A phenylalanine near the N terminus of the target, a carbohydrate binding module family 25 domain-containing protein from Bacillota, marked the site addressed by an 81-residue minibinder. Every structure and every effect on binding described here was computed by prediction, and none was measured.

Target sequence: MIFKANSNEYLANSVIISPTNPRPGEDVKICYNGLLPQSGASCVHAHIGYGFEWQNTQDVHMTRTPSGFETTVTANNHDTLCVSFKDSANNWDNNNGLNYNFNIHQ

Starting binder sequence: GLPLEAIETEKFIEDGYIYIISLNNDGSITIEIYEEDSKEPLDPFEFEPKNLELMLKFFGDIASERFRKALKRLVEKSKQQ

Modelled complex:
């Protein structure tokens, strides 16, 4: 996989995915180095759901790397992949309530 | 189509990671990161030089002075191509 900056909507929030236009059944890597780690968080989880109703939510521990916190999830339906982040003290980065939303394309 | 080829590369090791940053023949810049003694690299980043400031912001405090200098030098080099 390659993280392509040109096609990632939330690069200014230090959130990037690969592939940029995932299809159902594909693995999607999420890289995050935004508000929480920049505020000193050493442990980050991605809160992930599908669609504006946040179906099938899960919290996924993210692995620290030199490029930020990373995790991989499978795009398991044809709906918007919705992401927010939280640290171990229950502080959230939800993009001021808008969250980080990525289309799953067919 | 011709394969993507590096025309200039910065390579260095910091804190157990090998960084290979390349200016490519299509004008893009690739950032590759490897764990020292590992055969499984981290996924690379690819960006156009116009996005230098966004990439520096993306990496934030985890980007060392050496890393920042390498990115800036290769972006400057890209303007000479």
């Amino acid at each position: 996989m390659i993280f392509k900056a040109n096609s990632n909507e939330y690069l200014a929030n230090s959130v990037i995915i690969s592939p940029t236009n995932p299809r159902p059944g594909e693995d999607v890597k999420i890289c995050y180095n935004g508000l929480l780690p920049q505020s000193g968080a050493s442990c980050v989880h991605a809160h992930i759901g599908y669609g504006f109703e946040w179906q099938n939510t899960q919290d996924v521990h993210m692995t620290r790397t030199p490029s930020g916190f990373e995790t991989t999830v499978t795009a398991n339906n044809h709906d918007t992949l919705c992401v927010s982040f939280k640290d171990s003290a229950n502080n959230w980065d939800n993009n001021n309530g808008l969250n980080y939303n990525f289309n799953i394309h067919q | 189509g011709l394969p993507l080829e590096a025309i200039e590369t910065e390579k260095f090791i910091e804190d157990g990671y090998i960084y290979i940053i390349s200016l490519n023949n299509d004008g893009s810049i690739t950032i590759e990161i490897y764990e020292e003694d590992s055969k499984e690299p981290l996924d690379p980043f690819e960006f156009e030089p116009k996005n230098l400031e966004l990439m520096l912001k993306f990496f934030g405090d985890i980007a060392s002075e050496r890393f920042r200098k390498a990115l800036k030098r290769l972006v400057e080099k890209s303007k000479q191509q």

In the starting model, the binder's fourth strand paired with the backbone of target Phe3 and Ala5, and its first helix lay against target Leu11 and Ala12. Each mutant carried one replacement and was compared with its parent, the best design so far, termed the incumbent.

N51E, in the first helix, came out behind in the prediction. Binder Asn51 had hydrogen-bonded to target Asn6, whereas the glutamate bonded to target Thr20 in a shifted pose. Binder Asp43 also left target Met1 and Phe3, so the cost may have reflected the wider rearrangement.

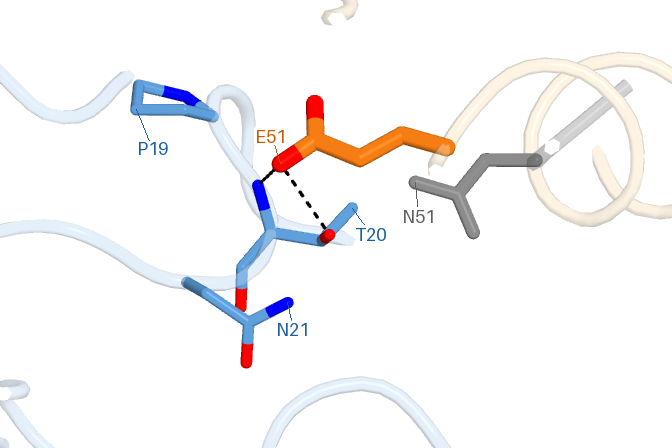
N51E near target Pro19, Thr20 and Asn21, with the old binder laid onto the new pose (old side chain gray, new one orange, target residues blue). Only one of the repeated predictions is pictured each time, with dashes for its possible hydrogen bonds; the text follows the consensus of the predictions, so the two can differ.

D61N was predicted to be advantageous, and this mutant became the incumbent. Neither residue at this binder loop position made steady contact with the target. The replacement removed a negative charge, but the contacts did not explain the gain.

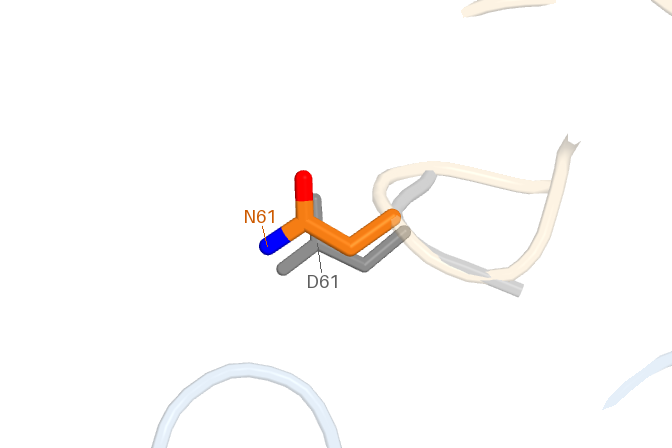
D61N, with no target residue close enough to be drawn.

When N51E was repeated with Asn61 in the binder, computed binding again went down. The pose shifted as before, and the hydrogen bond to target Asn6 was exchanged for bonds to Thr20.

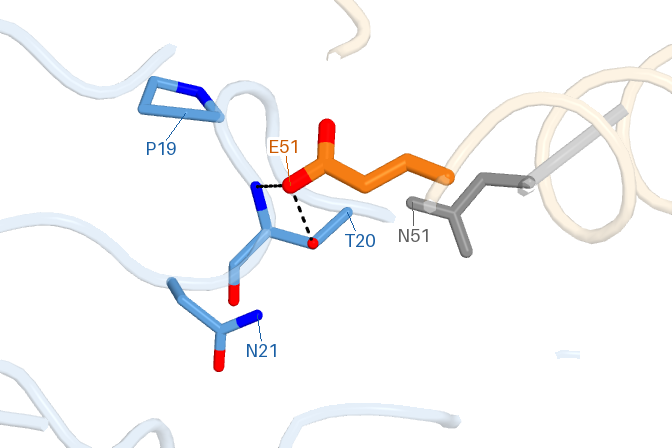
N51E near target Pro19, Thr20 and Asn21, with the old binder superposed on the new pose.

F45Q, in the fourth strand, was predicted to be severely damaging. Binder Phe45 had rested against target Phe3, Ile16 and Ser67, and the mutant could not be placed on the target with confidence. A polar amide was probably a poor partner for this largely hydrophobic patch.

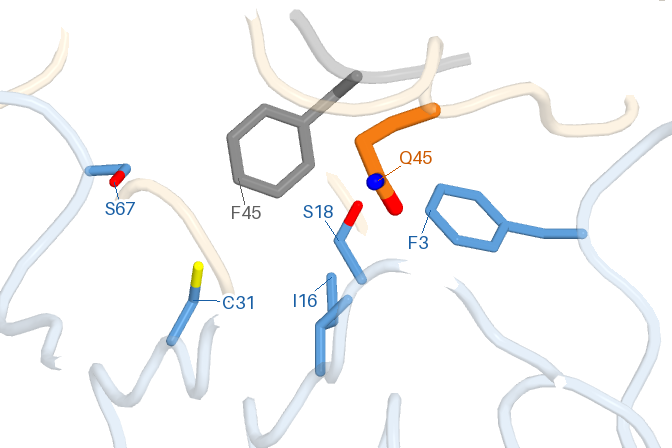
F45Q with target Phe3, Ile16, Ser18, Cys31 and Ser67.

The loop replacement I62V was predicted to be tolerated, leaving the incumbent in place. Binder Ile62 had leaned on target Ser67, while the shorter valine only grazed target Asn33, Pro66 and Ser67. The extra carbon apparently contributed little.

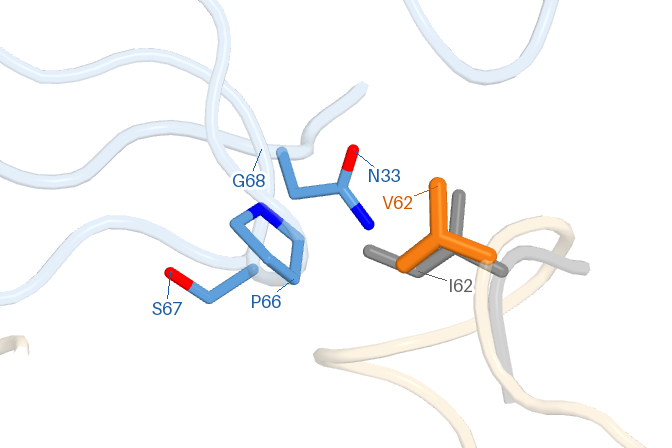
I62V with target Asn33, Pro66, Ser67 and Gly68.

With F58M, computed binding went down sharply. From the first helix, binder Phe58 had covered target Leu11, Ser14, Val15, Ile16 and Cys31, with backbone hydrogen bonds to Ser14 and Asn33. The mutant had no reliable pose, suggesting that a flexible hydrophobic chain could not stand in for the broad, rigid ring.

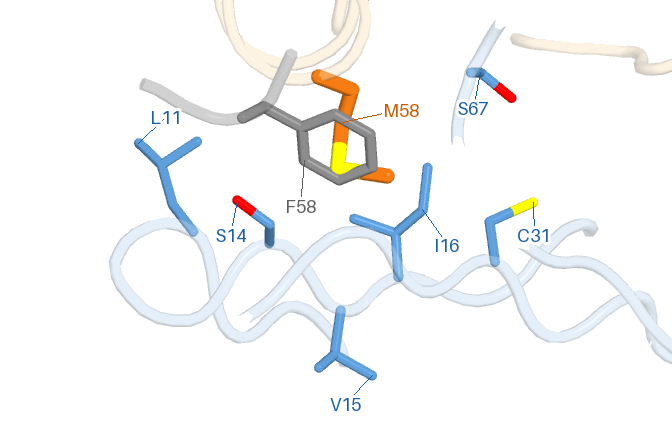
F58M with target Leu11, Ser14, Val15, Ile16, Cys31 and Ser67.

Y19N, in the second strand, was computed to be unfavorable. Binder Tyr19 had only brushed target Pro66, and asparagine made no steady contact. So light a touch hardly explained the loss, although the tyrosine may also have supported the binder's own sheet.

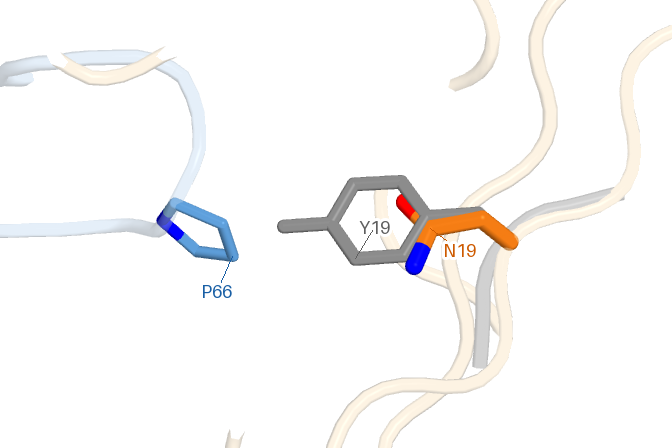
Y19N beside target Pro66.

The N51I mutant came out far behind in the prediction. Isoleucine had no polar group to reproduce the hydrogen bond from binder Asn51 to target Asn6, and the placement of the binder became uncertain. Its β-branched side chain may also have suited the helix poorly.

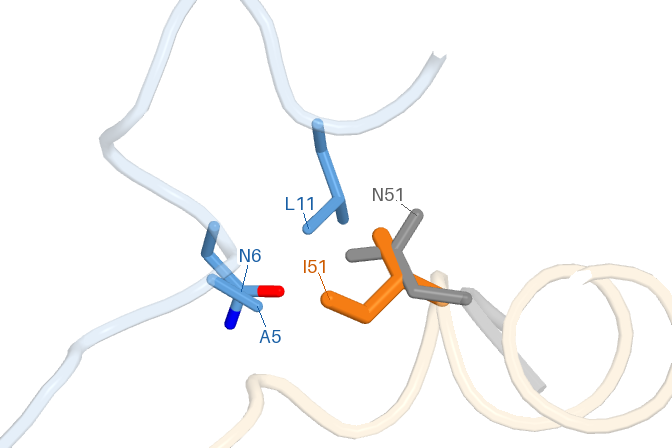
N51I near target Ala5, Asn6 and Leu11, with the mutant laid onto the earlier design's pose.

F59R was computed to be strongly unfavorable. Binder Phe59, in the first helix, had packed against target Ser67 and made a backbone hydrogen bond to target Asn33. No dependable pose emerged with arginine, perhaps because a long, charged side chain could not occupy the ring's space.

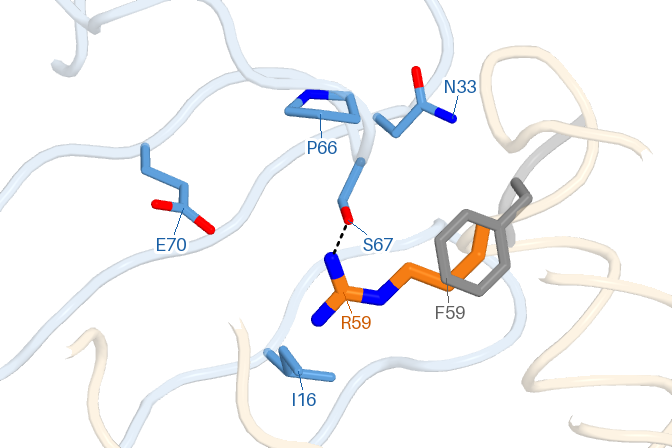
F59R with target Ile16, Asn33, Pro66, Ser67 and Glu70.

P44S sent computed binding up by a large margin and was carried forward in the new incumbent. Like the proline, binder Ser44 lay against target Ile2 and paired with the backbone of target Phe3. The differences appeared at its neighbors: binder Leu42 gained a backbone hydrogen bond to target Lys29, and binder Asp43 gained a hydrogen bond to target Ser67 while giving up packing on Met1, Phe3 and Lys29. Proline restricts backbone geometry, so its removal plausibly let the fourth strand settle better against the target.

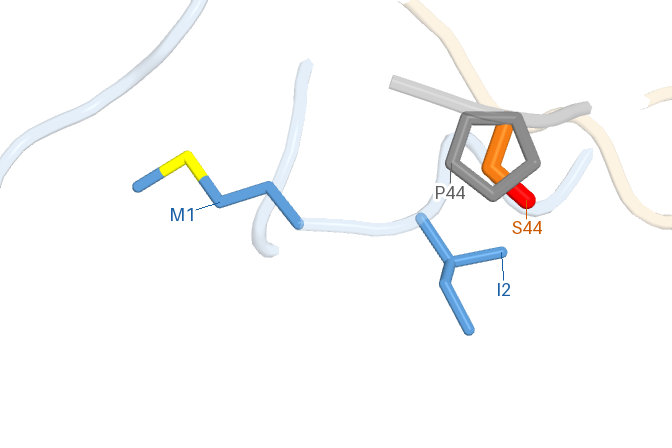
P44S beside target Met1 and Ile2.

L54I left computed binding about level and was not retained. Binder Leu54 had touched target Leu11 and Ala12 from the first helix, and isoleucine kept only Leu11. Binder Met55 also lost its contact with that leucine, so the details of packing here seemed to matter little.

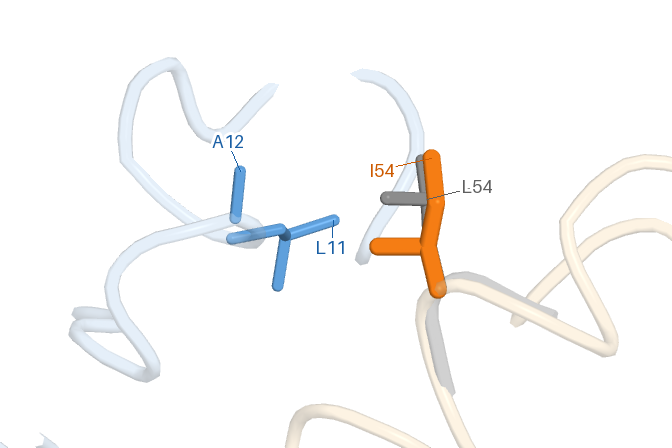
L54I beside target Leu11 and Ala12.

D43S was predicted to be damaging. Binder Asp43 had formed a salt bridge with target Lys29 and a hydrogen bond to Ser67, while lying close to the like charge of target Glu70. Serine hydrogen-bonded to both Ser67 and Glu70 but gave up the salt bridge, which was apparently worth more than the relief of repulsion.

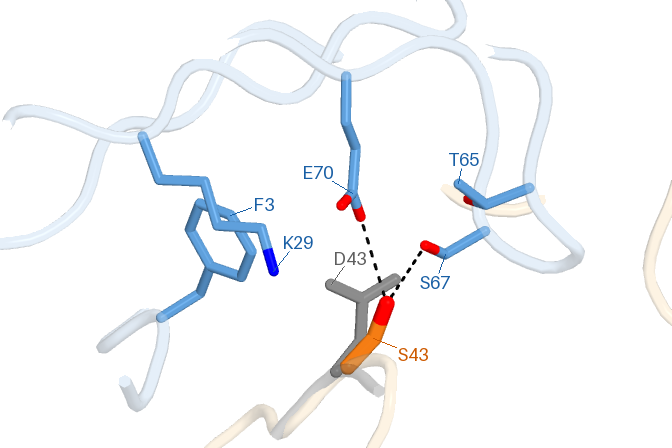
D43S with target Phe3, Lys29, Thr65, Ser67 and Glu70.

The F45L mutant came out roughly even in the prediction, and the incumbent stood. Leucine preserved the contact of binder Phe45 with target Phe3 but not that with Ser67, while packing elsewhere was both gained and lost. Taken with F45Q, this suggested that the position needed hydrophobic bulk more than aromaticity.

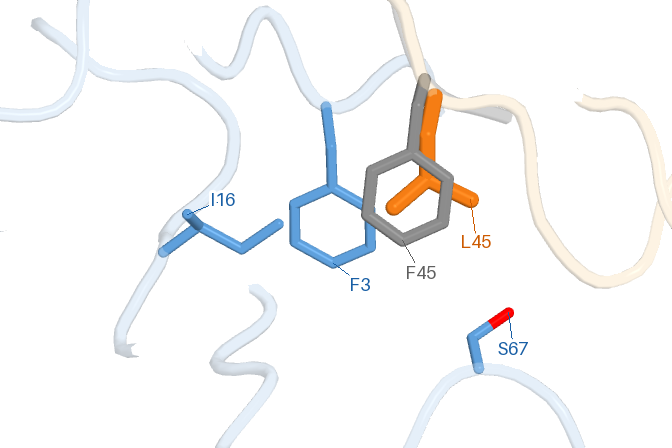
F45L with target Phe3, Ile16 and Ser67.

E48Q, in a binder loop, was computed to be neutral and was not kept. Glutamine still lay against target Asn6 but lacked the hydrogen bond that binder Glu48 had made to it. Neither that bond nor the charge appeared important.

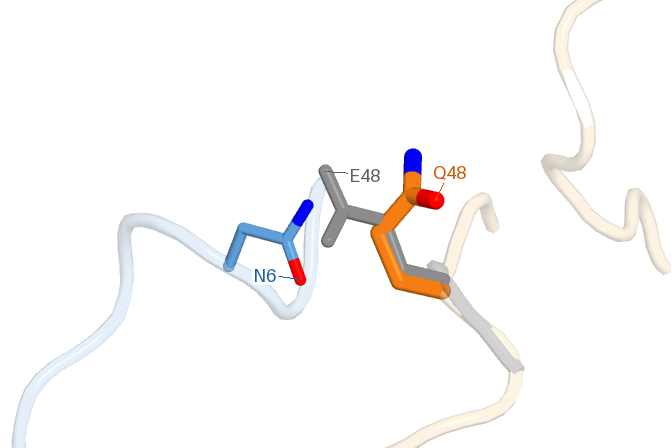
E48Q beside target Asn6.

N51E, now made in a binder carrying both Ser44 and Asn61, came out ahead in the prediction and joined the incumbent. In place of the asparagine's hydrogen bond to target Asn6, the glutamate packed against target Ala5 and Asn6 and bonded to the Asn6 backbone, with no shift in pose. Binder Glu46 gained contacts with target Ile2 and Lys4, although binder Glu48 lost its bond to Asn6. Only P44S separated this mutant from the preceding N51E mutant, so the altered strand may have held the binder where the glutamate could be useful.

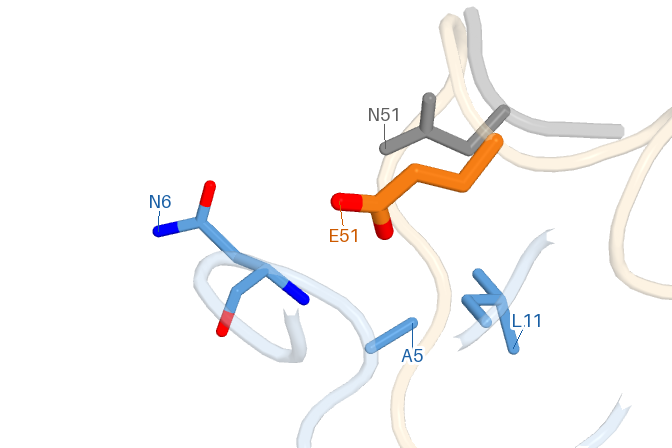
N51E with target Ala5, Asn6 and Leu11.

Computed binding fell steeply with F59L. Leucine touched target Ser67 just as binder Phe59 had, but binder Ile62 lost its packing against target Pro37 and its backbone hydrogen bond to target Arg64. The ring may therefore have served to position the adjoining binder loop, a role that would also fit the result with arginine.

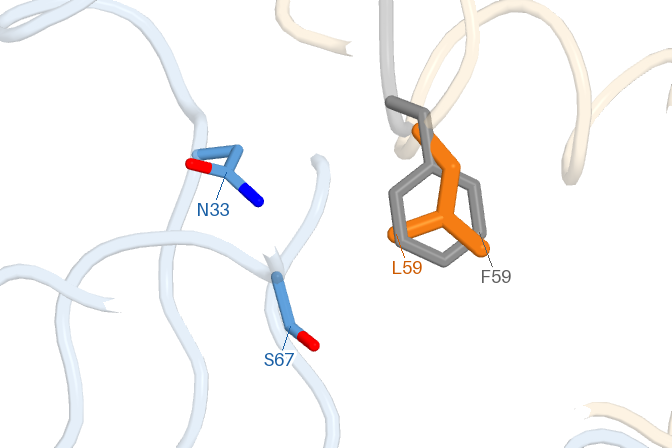
F59L beside target Asn33 and Ser67.

F58Y was computed to be unfavorable. Tyrosine retained much of the packing of binder Phe58 and added hydrogen bonds to the backbone of target Tyr32 and Ser67. However, the pose shifted, and binder Ser44 and Phe45 lost their contacts with target Ile2 and Phe3. Accommodating the hydroxyl seemed to come at the expense of strand pairing.

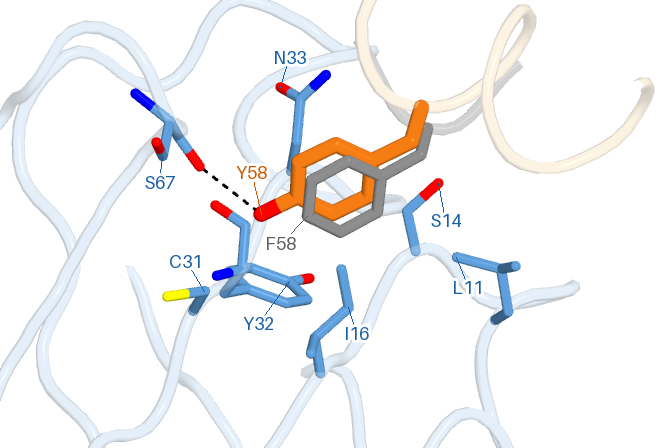
F58Y with target Leu11, Ser14, Ile16, Cys31, Tyr32, Asn33 and Ser67.

The E51R mutant fell behind the incumbent in the prediction. Arginine formed a salt bridge with target Glu9 and touched Leu11, abandoning the contacts of binder Glu51 with target Ala5 and Asn6. Binder Glu46 also lost target Lys4. The new ion pair apparently did not make up for leaving Asn6.

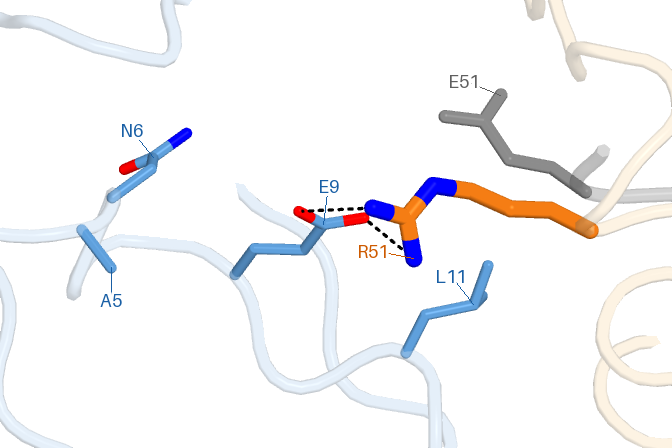
E51R with target Ala5, Asn6, Glu9 and Leu11.

F47L, in the fourth strand, was predicted to be highly damaging. Binder Phe47 had spanned target Ala5 and Leu11, whereas leucine scarcely reached Ala5. Binder Glu46 lost target Ile2 and Lys4, and binder Tyr19 lost target Pro66, suggesting that the larger ring helped to seat the sheet as a whole.

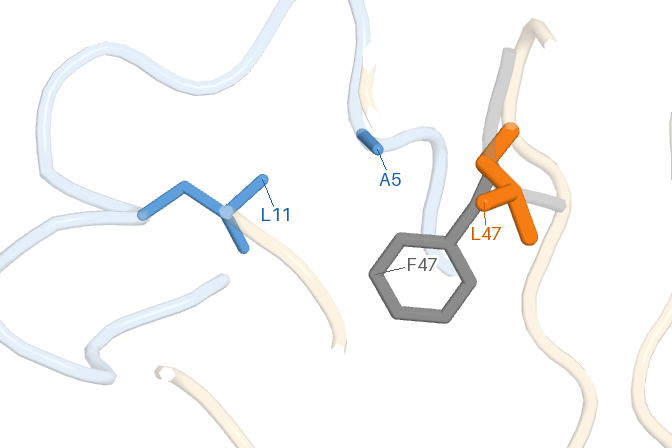
F47L beside target Ala5 and Leu11.

The best design overall combined P44S, N51E and D61N. It came out far ahead of the starting binder in the prediction, and its interface was modelled with confidence.

Final binder sequence: GLPLEAIETEKFIEDGYIYIISLNNDGSITIEIYEEDSKEPLDSFEFEPKELELMLKFFGNIASERFRKALKRLVEKSKQQ

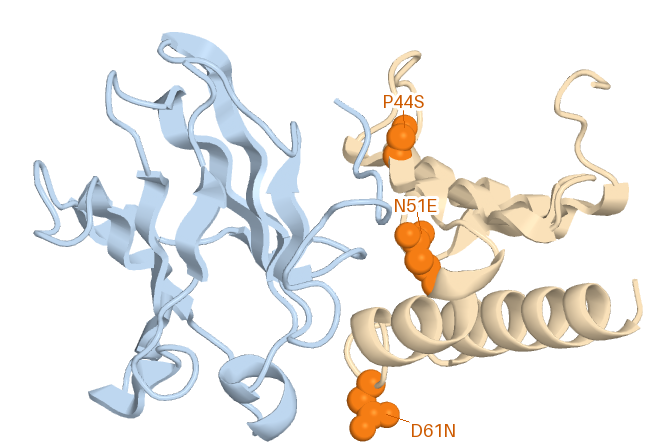
The final complex, with the target pale blue, the binder pale orange and the side chains that differ from the start as orange spheres.

Against this target, the predictions favored a binder strand that paired with the backbone of target Phe3 and Ala5 through positions 44 and 46, with serine much preferred to proline at 44. Along that strand they favored aspartate at 43 for target Lys29, phenylalanine or leucine at 45 for target Phe3, and phenylalanine at 47 for target Ala5 and Leu11. In the binder helix they favored Phe58 on the patch around target Leu11, Ile16 and Cys31, and Phe59 beside target Ser67. Binder position 51 did best with a polar side chain engaging target Asn6, and glutamate surpassed asparagine only once Ser44 was present. Asparagine was preferred to aspartate at binder position 61, while 48, 54 and 62 accepted conservative replacements.

The predictions disfavored glutamine at binder position 45, isoleucine at 51, asparagine in place of Tyr19, and every tested substitute for the phenylalanines at 47, 58 and 59. They also disfavored new hydrogen bonds or salt bridges gained at the cost of the strand pairing or of the contacts with target Asn6 and Lys29.